Reshaping an antibody against a DUF4428 domain-containing protein

A tyrosine at the end of a short helix marks the site on this DUF4428 domain-containing protein where the starting antibody Fv sits. All structures and outcomes here are computed: a prediction judges each mutant, and nothing has been measured in an experiment.

Target sequence: MRKVYCDYCGRQAEYVDSKVIYGKSYGMMYLCRNCMAYVGVHKGTDKPLGRLANAELRCWKKRAHAVFDPLWQRGRFRGHRNAAYGWLAQKMGLPVEQTHIGMFDVAQCRKAIHIIENETRGGSSHG

Starting design: VH: QVQLVESGGGVVQPGRSLRLSCAASGFSFIFLSMHWVRQTPDRGLEWVAIIKEGSSKTFYADSVKGRFTISRDNYKNTLYLQMNSLRAEDTAVYFCAREYRFLESDTPLDYWGQGTLVTVSS VL: DIQMTQSPSTLSASVGDRVTITCRASQSGYIEVAWYQQKPGKAPKLLIYKASNLYTGVPSRFSGSGSGTEFTLTISGLQPDDFVTYYCLQNYLRWTFGQGTKVEIK

Structure prediction before any mutation:
């Protein structure tokens, strides 16, 4: 059985149906009740998508999506989500296969936001 | 079964106060951000306030800021709205709603209560 | 704040029709849009989130699309229970509802 540990307190996370949080199942997850942190799994597996995320990290991920997603929705990478992530991976010094905002920790989210805002601000200064 | 039940509505005079409650069941309340949304026949749906999951962070619509206070009791699984200095324009059906968030940073309001009517009239 | 302008205010249609409701944001930037159905005397029900994702348990005749500042809800093959009111919601950092669209039987 795969053992997953909370990145905040080091205790073993519970492998549970997300129904225990939401009252309705949205899939399986690893949950740390002590830190109120969790992470989902890859489809059809018990492999965690990344580190467990508490409320702070989940908020930072939303902020990271807010600056990143426009780049491939209508910006310089329009229609090319994989290219946008390839660019971000290069800027962050991360492997492309590990570069998805859903996998980031707080430091990575903050770094991504900083990189993207600097690039976008320079490119979007003409109102 | 996810359930949200509002209470505490009624008829009050302008300038008075009222406290609304929302009892939550069927889910782990402390893990979710909670909202109040109000509705009138002529203005439709209007967001009022949010209290964030696992924190005391709150945000308010400009129309109620300084007069309304959202709070939560995570042991009682209950959301509150303290409404002070009530005005005629605060007359509405008040809904509590929960914010859905799982793997992505999606934040729709996926479950709502049935609402409680607040009437402010002189 | 981002304003959401919903159109039309009222829409007349027949059972089986395909209808489209539009929401337009007042400014560009990152926007998350959800769509709600509300029957008289009932709370709103979530249909679509993040512009195009069908909420679990919602019939597939409902679909959403759009990006940038313009978003649409499409109902393909209207059923008798669909002649009710629909709202869009912008739900990123702020929560702003459209004015609503009442779908009426012709």
């Amino acid at each position: 059985m795969r053992k997953v540990y909370c990145d905040y307190c080091g205790r073993q996370a519970e492998y549970v149906d997300s129904k225990v949080i939401y009252g309705k199942s949205y899939g399986m997850m690893y949950l740390c009740r002590n830190c109120m942190a969790y992470v989902g799994v890859h489809k059809g597996t018990d492999k965690p998508l990344g580190r467990l995320a508490n409320a702070e990290l989940r908020c930072w991920k939303k902020r990271a999506h807010a600056v990143f997603d426009p780049l491939w929705q209508r910006g310089r990478f329009r229609g090319h989500r994989n290219a946008a992530y390839g660019w971000l991976a290069q800027k962050m010094g991360l492997p492309v296969e590990q570069t998805h905002i859903g996998m980031f920790d707080v430091a990575q989210c903050r770094k991504a936001i900083h990189i993207i805002e600097n690039e976008t601000r320079g490119g979007s200064s003409h109102g | 079964q996810v359930q949200l039940v509002e209470s505490g509505g009624g008829v009050v005079q302008p300038g008075r106060s009222l406290r609304l409650s929302c009892a939550a069941s069927g889910f782990s309340f402390i893990f979710l951000s909670m909202h109040w949304v109000r509705q009138t026949p002529d203005r439709g749906l209007e967001w009022v306030a949010i209290i964030k999951e696992g924190s005391s962070k709150t945000f308010y619509a400009d129309s109620v800021k300084g007069r309304f206070t959202i709070s939560r009791d995570n042991y009682k699984n209950t959301l509150y709205l303290q409404m002070n200095s009530l005005r005629a324009e605060d007359t509405a059906v008040y809904f509590c709603a929960r914010e859905y968030r799982f793997l992505e940073s999606d934040t729709p309001l996926d479950y709502w209560g049935q609402g409680t009517l607040v009437t402010v009239s002189s | 704040d981002i304003q959401m302008t919903q159109s039309p205010s009222t829409l007349s249609a027949s059972v089986g029709d395909r209808v489209t409701i539009t929401c337009r944001a007042s400014q560009s930037g990152y926007i998350e849009v959800a769509w709600y159905q509300q029957k008289p005397g009932k709370a709103p029900k979530l249909l679509i989130y993040k512009a195009s994702n069908l909420y679990t348990g919602v019939p597939s005749r409902f679909s959403g699309s759009g990006s940038g500042t313009e978003f649409t809800l499409t109902i393909s093959g209207l059923q008798p229970d669909d002649f009710v009111t629909y709202y869009c919601l912008q739900n990123y950092l702020r929560w702003t509802f459209g004015q609503g669209t009442k779908v009426e039987i012709k």

Numbering is sequential along each chain. Antibody residues carry VH or VL, and unmarked residues belong to the target. The tyrosine, Tyr22, lies among the VH loops, with Tyr26 nearby, while VL meets a helix bearing Lys62 and Ala66.

The first mutant has aspartate in place of both VH Tyr100 and VL Leu93. The predicted effect is positive, and it becomes the running best. VH Tyr100 rests against Tyr22 and Tyr26; the aspartate gives up Tyr22 but hydrogen bonds to Tyr26 and forms a salt bridge with Lys24. VL position 93 makes no lasting contact in either form, so the new polar pairings are the likelier cause, though neither substitution is tested alone.

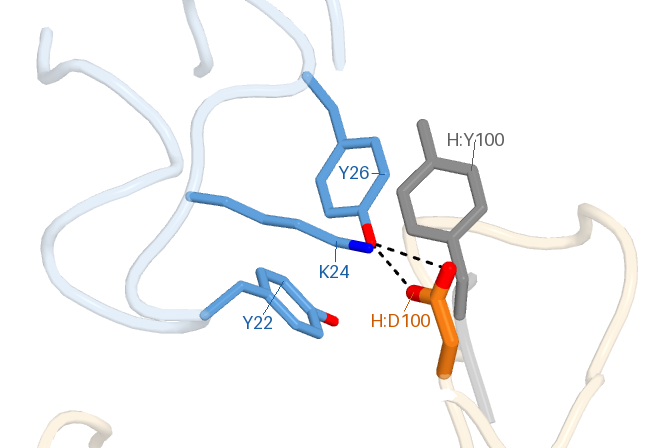
Aspartate in place of VH Tyr100 beside Tyr22, Lys24 and Tyr26, with the old side chain gray, the new one orange and target residues blue. These views use one predicted model apiece and draw its polar contacts as dashes; the discussion ignores those that don't recur across predictions.

The next mutant puts aspartate in place of VH Gly54, serine in place of VH Arg101 and phenylalanine in place of VH Leu103. It is expected to be a weaker binder and is dropped. The backbone hydrogen bonds from VH positions 101 and 103 to Tyr38 disappear, the new ring lies against Tyr26 instead, and the Lys24 salt bridge breaks. This suggests a loop that has slipped from its seat.

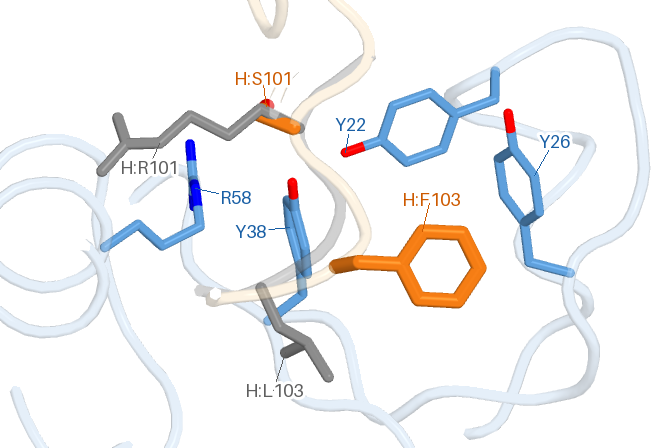
Phenylalanine in place of VH Leu103 and serine in place of VH Arg101 near Tyr22, Tyr26 and Tyr38, with the old binder overlaid on the new pose.

Valine in place of VH Asp100, glycine in place of VH Arg101 and phenylalanine in place of VH Pro108 are together predicted to stabilize the complex. All three are carried forward. Valine trades the salt bridge for packing against Tyr22 and Tyr26, and phenylalanine reaches Tyr26 where proline had no steady partner. Glycine only grazes the target. Covering the tyrosine rings with nonpolar groups plausibly outweighs the lost polar bonds.

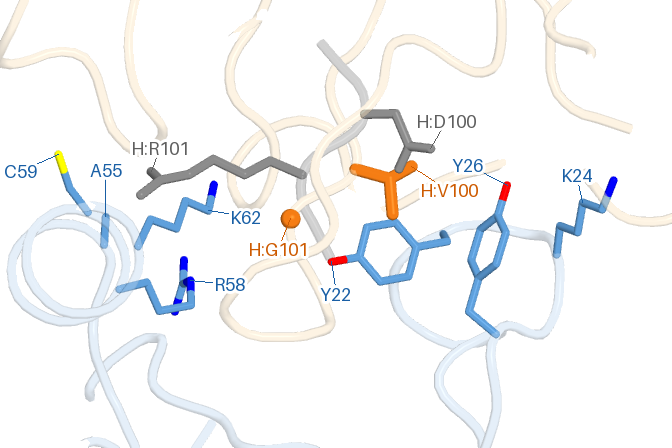
Glycine in place of VH Arg101 and valine in place of VH Asp100, near Tyr22, Lys24, Tyr26 and Arg58.

With asparagine in place of VH Phe102, tyrosine in place of VH Thr107 and tryptophan in place of VL Thr56, the predicted effect is neutral, and the running best stands. Asparagine abandons a broad patch including Tyr22, Met28 and Met29, but VH Leu103 now lies against Met29, Tyr38 and Gly40, perhaps compensating. The new tyrosine still touches Lys62, and tryptophan, like threonine, only brushes Lys24.

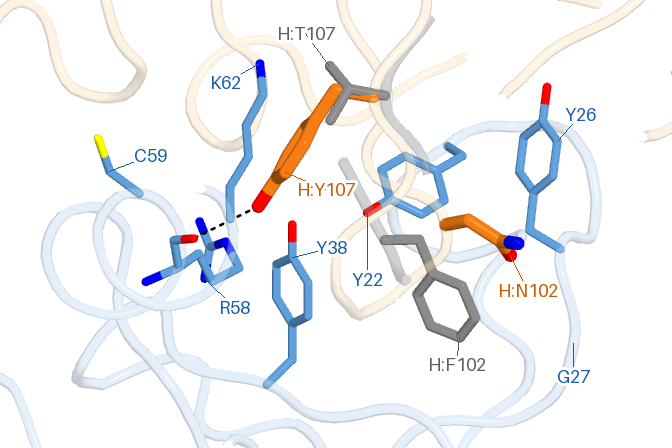
Asparagine in place of VH Phe102 and tyrosine in place of VH Thr107, with Tyr22, Tyr26, Arg58 and Lys62.

Arginine in place of VH Thr107 with glutamine in place of VH Tyr111 is predicted to be neutral, and neither is kept. Arginine stays against Lys62 but exchanges threonine's hydrogen bond to it for one to the Gly127 backbone. Glutamine loses the tyrosine's contact with Lys24. Gains and losses appear to cancel.

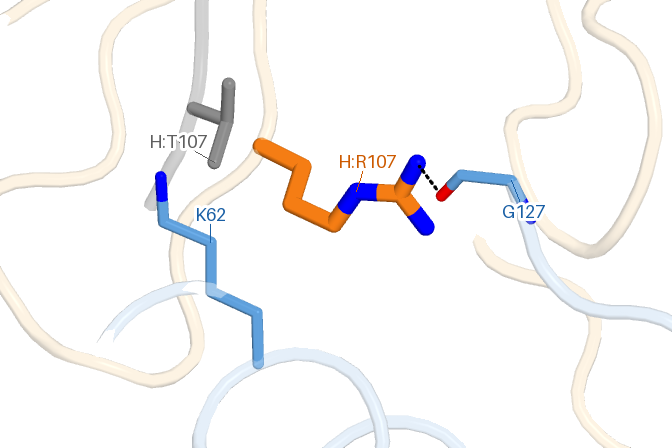
Arginine in place of VH Thr107, with Lys62 and Gly127.

Leucine in place of VL Glu32 is computed to be favorable and joins the running best. The glutamate, paired with Lys62 in the starting design, has no steady contact by this stage. Leucine nestles against Lys62 and Ala66, while VL Tyr92 gains contact with Val67 and a hydrogen bond to Glu117. Here the credit belongs to one substitution. A lysine has a long hydrocarbon stem, which together with alanine's methyl group probably suits leucine better than an unpaired charge.

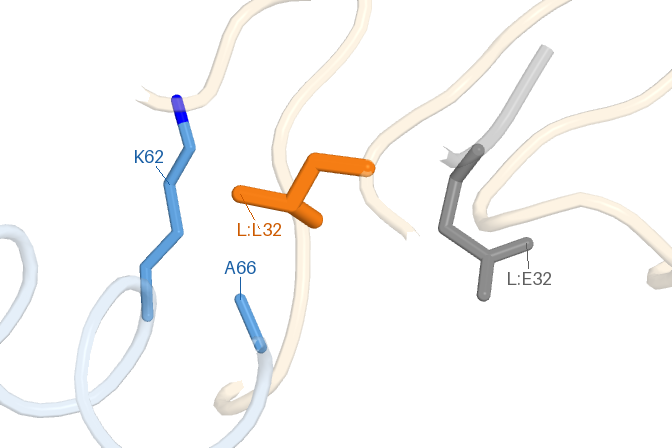
Leucine in place of VL Glu32, with Lys62 and Ala66.

Valine in place of VH Leu32 and leucine in place of VL Arg94 leave predicted binding about the same and are set aside. The shorter valine still reaches Tyr22, and VL position 94 has no steady contact before or after, which may explain the tolerance.

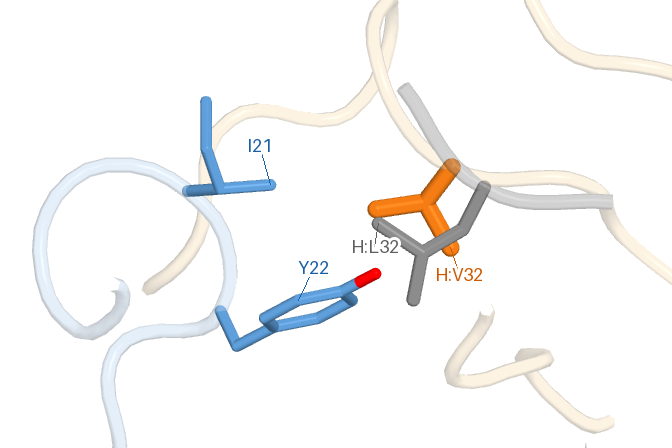
Valine in place of VH Leu32, beside Ile21 and Tyr22.

Another mutant carries leucine in place of VH Ser28 and serine in place of both VH Ile30 and VH Asp106. It is predicted to be deleterious and is discarded. Leucine preserves the backbone hydrogen bond with Ile21 and adds contact with Val20, but VH Ser30 scarcely reaches Met36, the isoleucine's packing partner. VH position 106 loses a faint touch on Lys62, and nearby VH Glu104 loses hydrogen bonds to His65 and Gly102. Either region could be responsible.

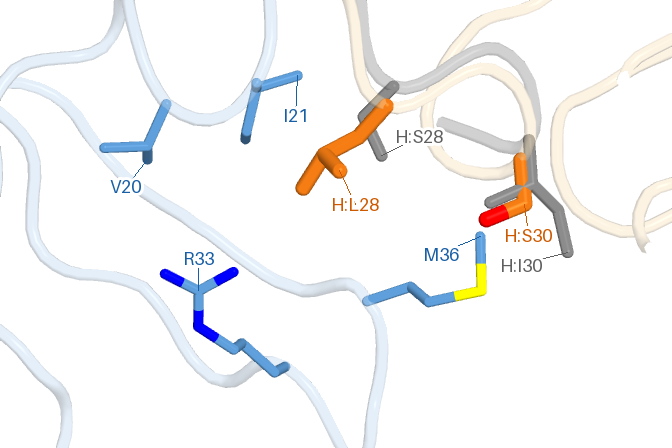
Leucine in place of VH Ser28 and serine in place of VH Ile30, with Val20, Ile21 and Met36.

Tyrosine in place of VH Phe27, arginine in place of VH Ile30 and aspartate in place of VL Asn91 are computed to be unfavorable, so the running best is unchanged. The positions keep their respective partners, Tyr22, Met36 and Lys62, so direct contacts explain little. The cost may be indirect, since VL Leu32 leaves Ala66 and VL Tyr92 leaves Val67 and Glu117.

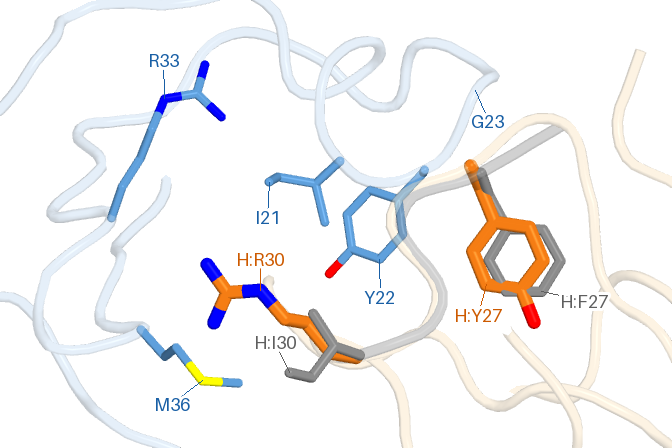
Tyrosine in place of VH Phe27 and arginine in place of VH Ile30, near Tyr22, Arg33 and Met36.

Arginine in place of both VH Phe31 and VL Leu32, with asparagine in place of VH Gly101, is predicted to destabilize the complex greatly. None is retained. VH Arg31 loses the ring's contact with Leu31 of the target, and VL Arg32 trades packing on Lys62 and Ala66 for a salt bridge with Asp69. Backbone hydrogen bonds form from VH Arg31 to Tyr38 and from VH Asn101 to Arg58, but these polar gains apparently cannot repay the lost nonpolar packing.

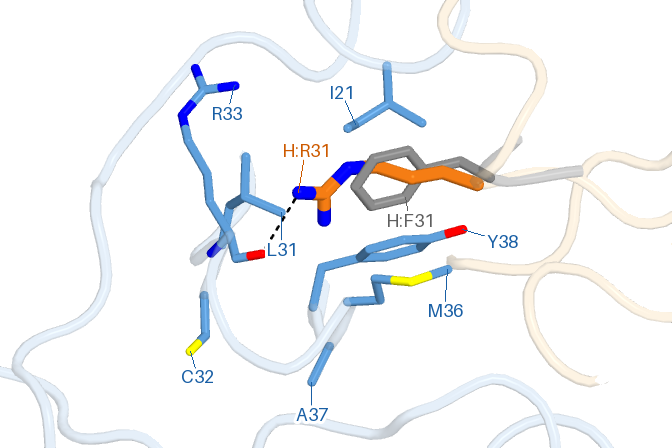
Arginine in place of VH Phe31, among Ile21, Leu31, Met36 and Tyr38.

For isoleucine in place of VH Phe27, tyrosine in place of VH Leu32 and phenylalanine in place of VL Ile31, the predicted effect is strongly negative, and the mutant is dropped. Beforehand, both VH residues touch Tyr22 and the VL residue touches Pro70. The mutant cannot be placed reliably on the target, so there are no new contacts to interpret. Crowding around Tyr22 is only a conjecture.

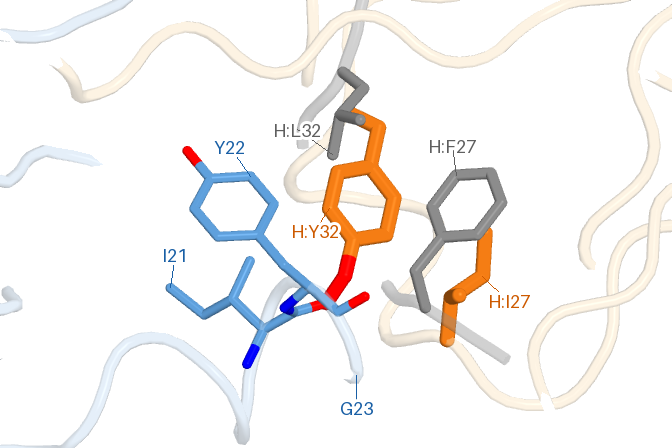
Tyrosine in place of VH Leu32 and isoleucine in place of VH Phe27, with Ile21, Tyr22 and Gly23.

A mutant with isoleucine in place of VL Gly29, tyrosine in place of VL Leu32 and glutamate in place of VL Ser52 is expected to bind about as well as the running best, which stays. Neither the isoleucine nor the glutamate finds a steady partner. Tyrosine lies along Lys62 and hydrogen bonds to its backbone, perhaps offsetting the loss of Ala66 and of the VL Tyr92 contacts with Val67 and Glu117.

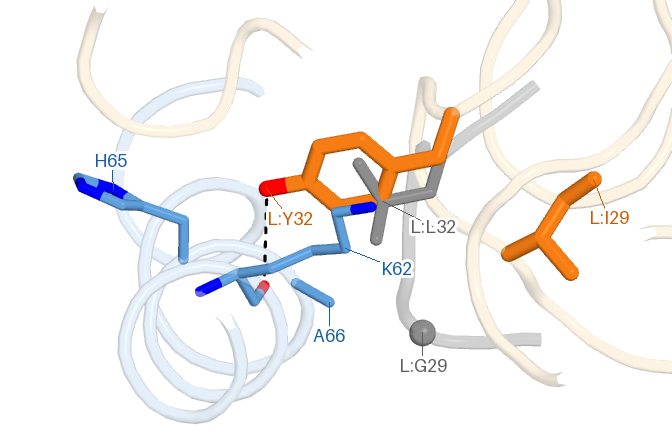
Tyrosine in place of VL Leu32 and isoleucine in place of VL Gly29, with Lys62, His65 and Ala66.

Glutamine in place of VL Tyr30 is predicted to destabilize the complex, and the tyrosine is kept. Its ring rests on Ala66, whereas glutamine lies against Val67. VL Leu32 then loses Ala66, and VL Tyr92 loses Val67 and Glu117. Because this substitution comes alone, it suggests that the ring helps seat its neighbors on the helix.

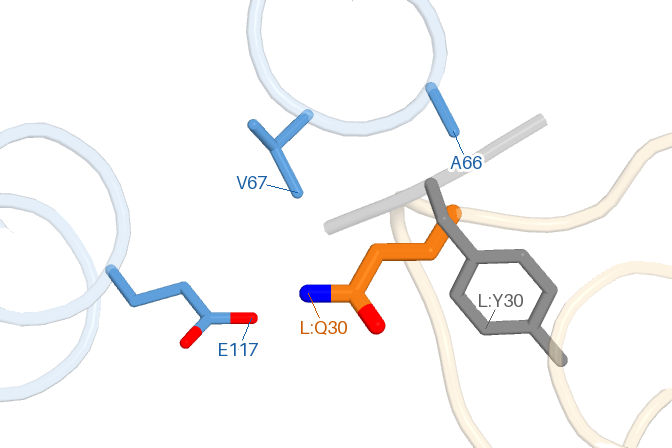
Glutamine in place of VL Tyr30, with Ala66, Val67 and Glu117.

Phenylalanine in place of VH Ile30, aspartate in place of VH Thr107 and asparagine in place of VL Tyr92 are computed to be highly unfavorable and are not adopted. Phenylalanine maintains contact with Met36, and aspartate forms a salt bridge with Lys62. Asparagine, however, only skims the helix where tyrosine covers Arg63, Ala66 and Val67 and bonds to Glu117, and VL Leu32 also loses its packing. The loosened VL patch is a likely cause, though not an isolated one.

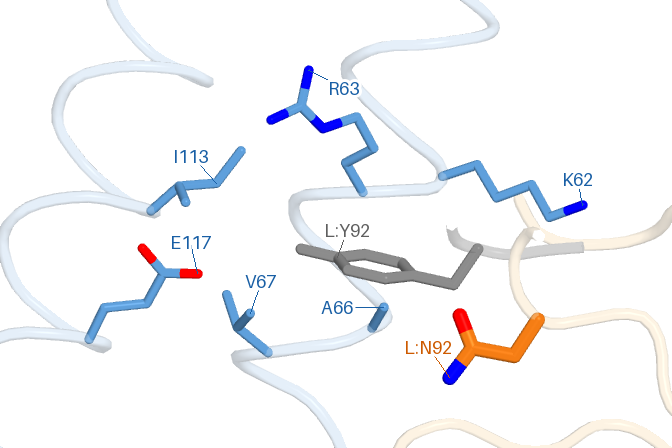
Asparagine in place of VL Tyr92, with Arg63, Ala66, Val67 and Glu117.

The best design overall thus carries VH Val100, VH Gly101, VH Phe108, VL Leu32 and VL Asp93. Its interface is modelled with confidence, and it is expected to be a much stronger binder than the starting design.

Final design: VH: QVQLVESGGGVVQPGRSLRLSCAASGFSFIFLSMHWVRQTPDRGLEWVAIIKEGSSKTFYADSVKGRFTISRDNYKNTLYLQMNSLRAEDTAVYFCAREVGFLESDTFLDYWGQGTLVTVSS VL: DIQMTQSPSTLSASVGDRVTITCRASQSGYILVAWYQQKPGKAPKLLIYKASNLYTGVPSRFSGSGSGTEFTLTISGLQPDDFVTYYCLQNYDRWTFGQGTKVEIK

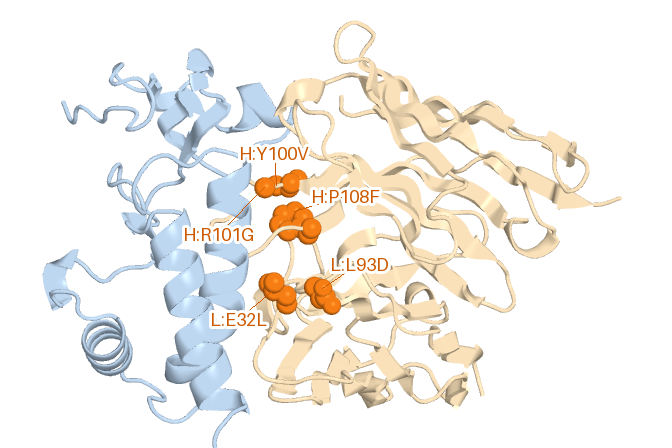
The whole final complex, with the target pale blue, the binder pale orange and side chains that differ from the start as orange spheres.

The predictions favor nonpolar cover over two regions of this target. In the first, Tyr22 and Tyr26 take aromatic and aliphatic partners, VH Phe27, VH Leu32, VH Val100 and VH Phe108, with glycine at VH position 101, while VH Ile30 and VH Phe31 cover neighboring Met36. In the second, the helix from Lys62 to Val67 takes tyrosines at VL positions 30 and 92 and an uncharged side chain, leucine or perhaps tyrosine, at VL position 32. VH positions 102 and 107 tolerate change in some combinations. Only VL positions 30 and 32 are tested singly, but the overall pattern argues against placing charged or small polar residues over Met36 or Ala66, and against giving up packing there for a salt bridge.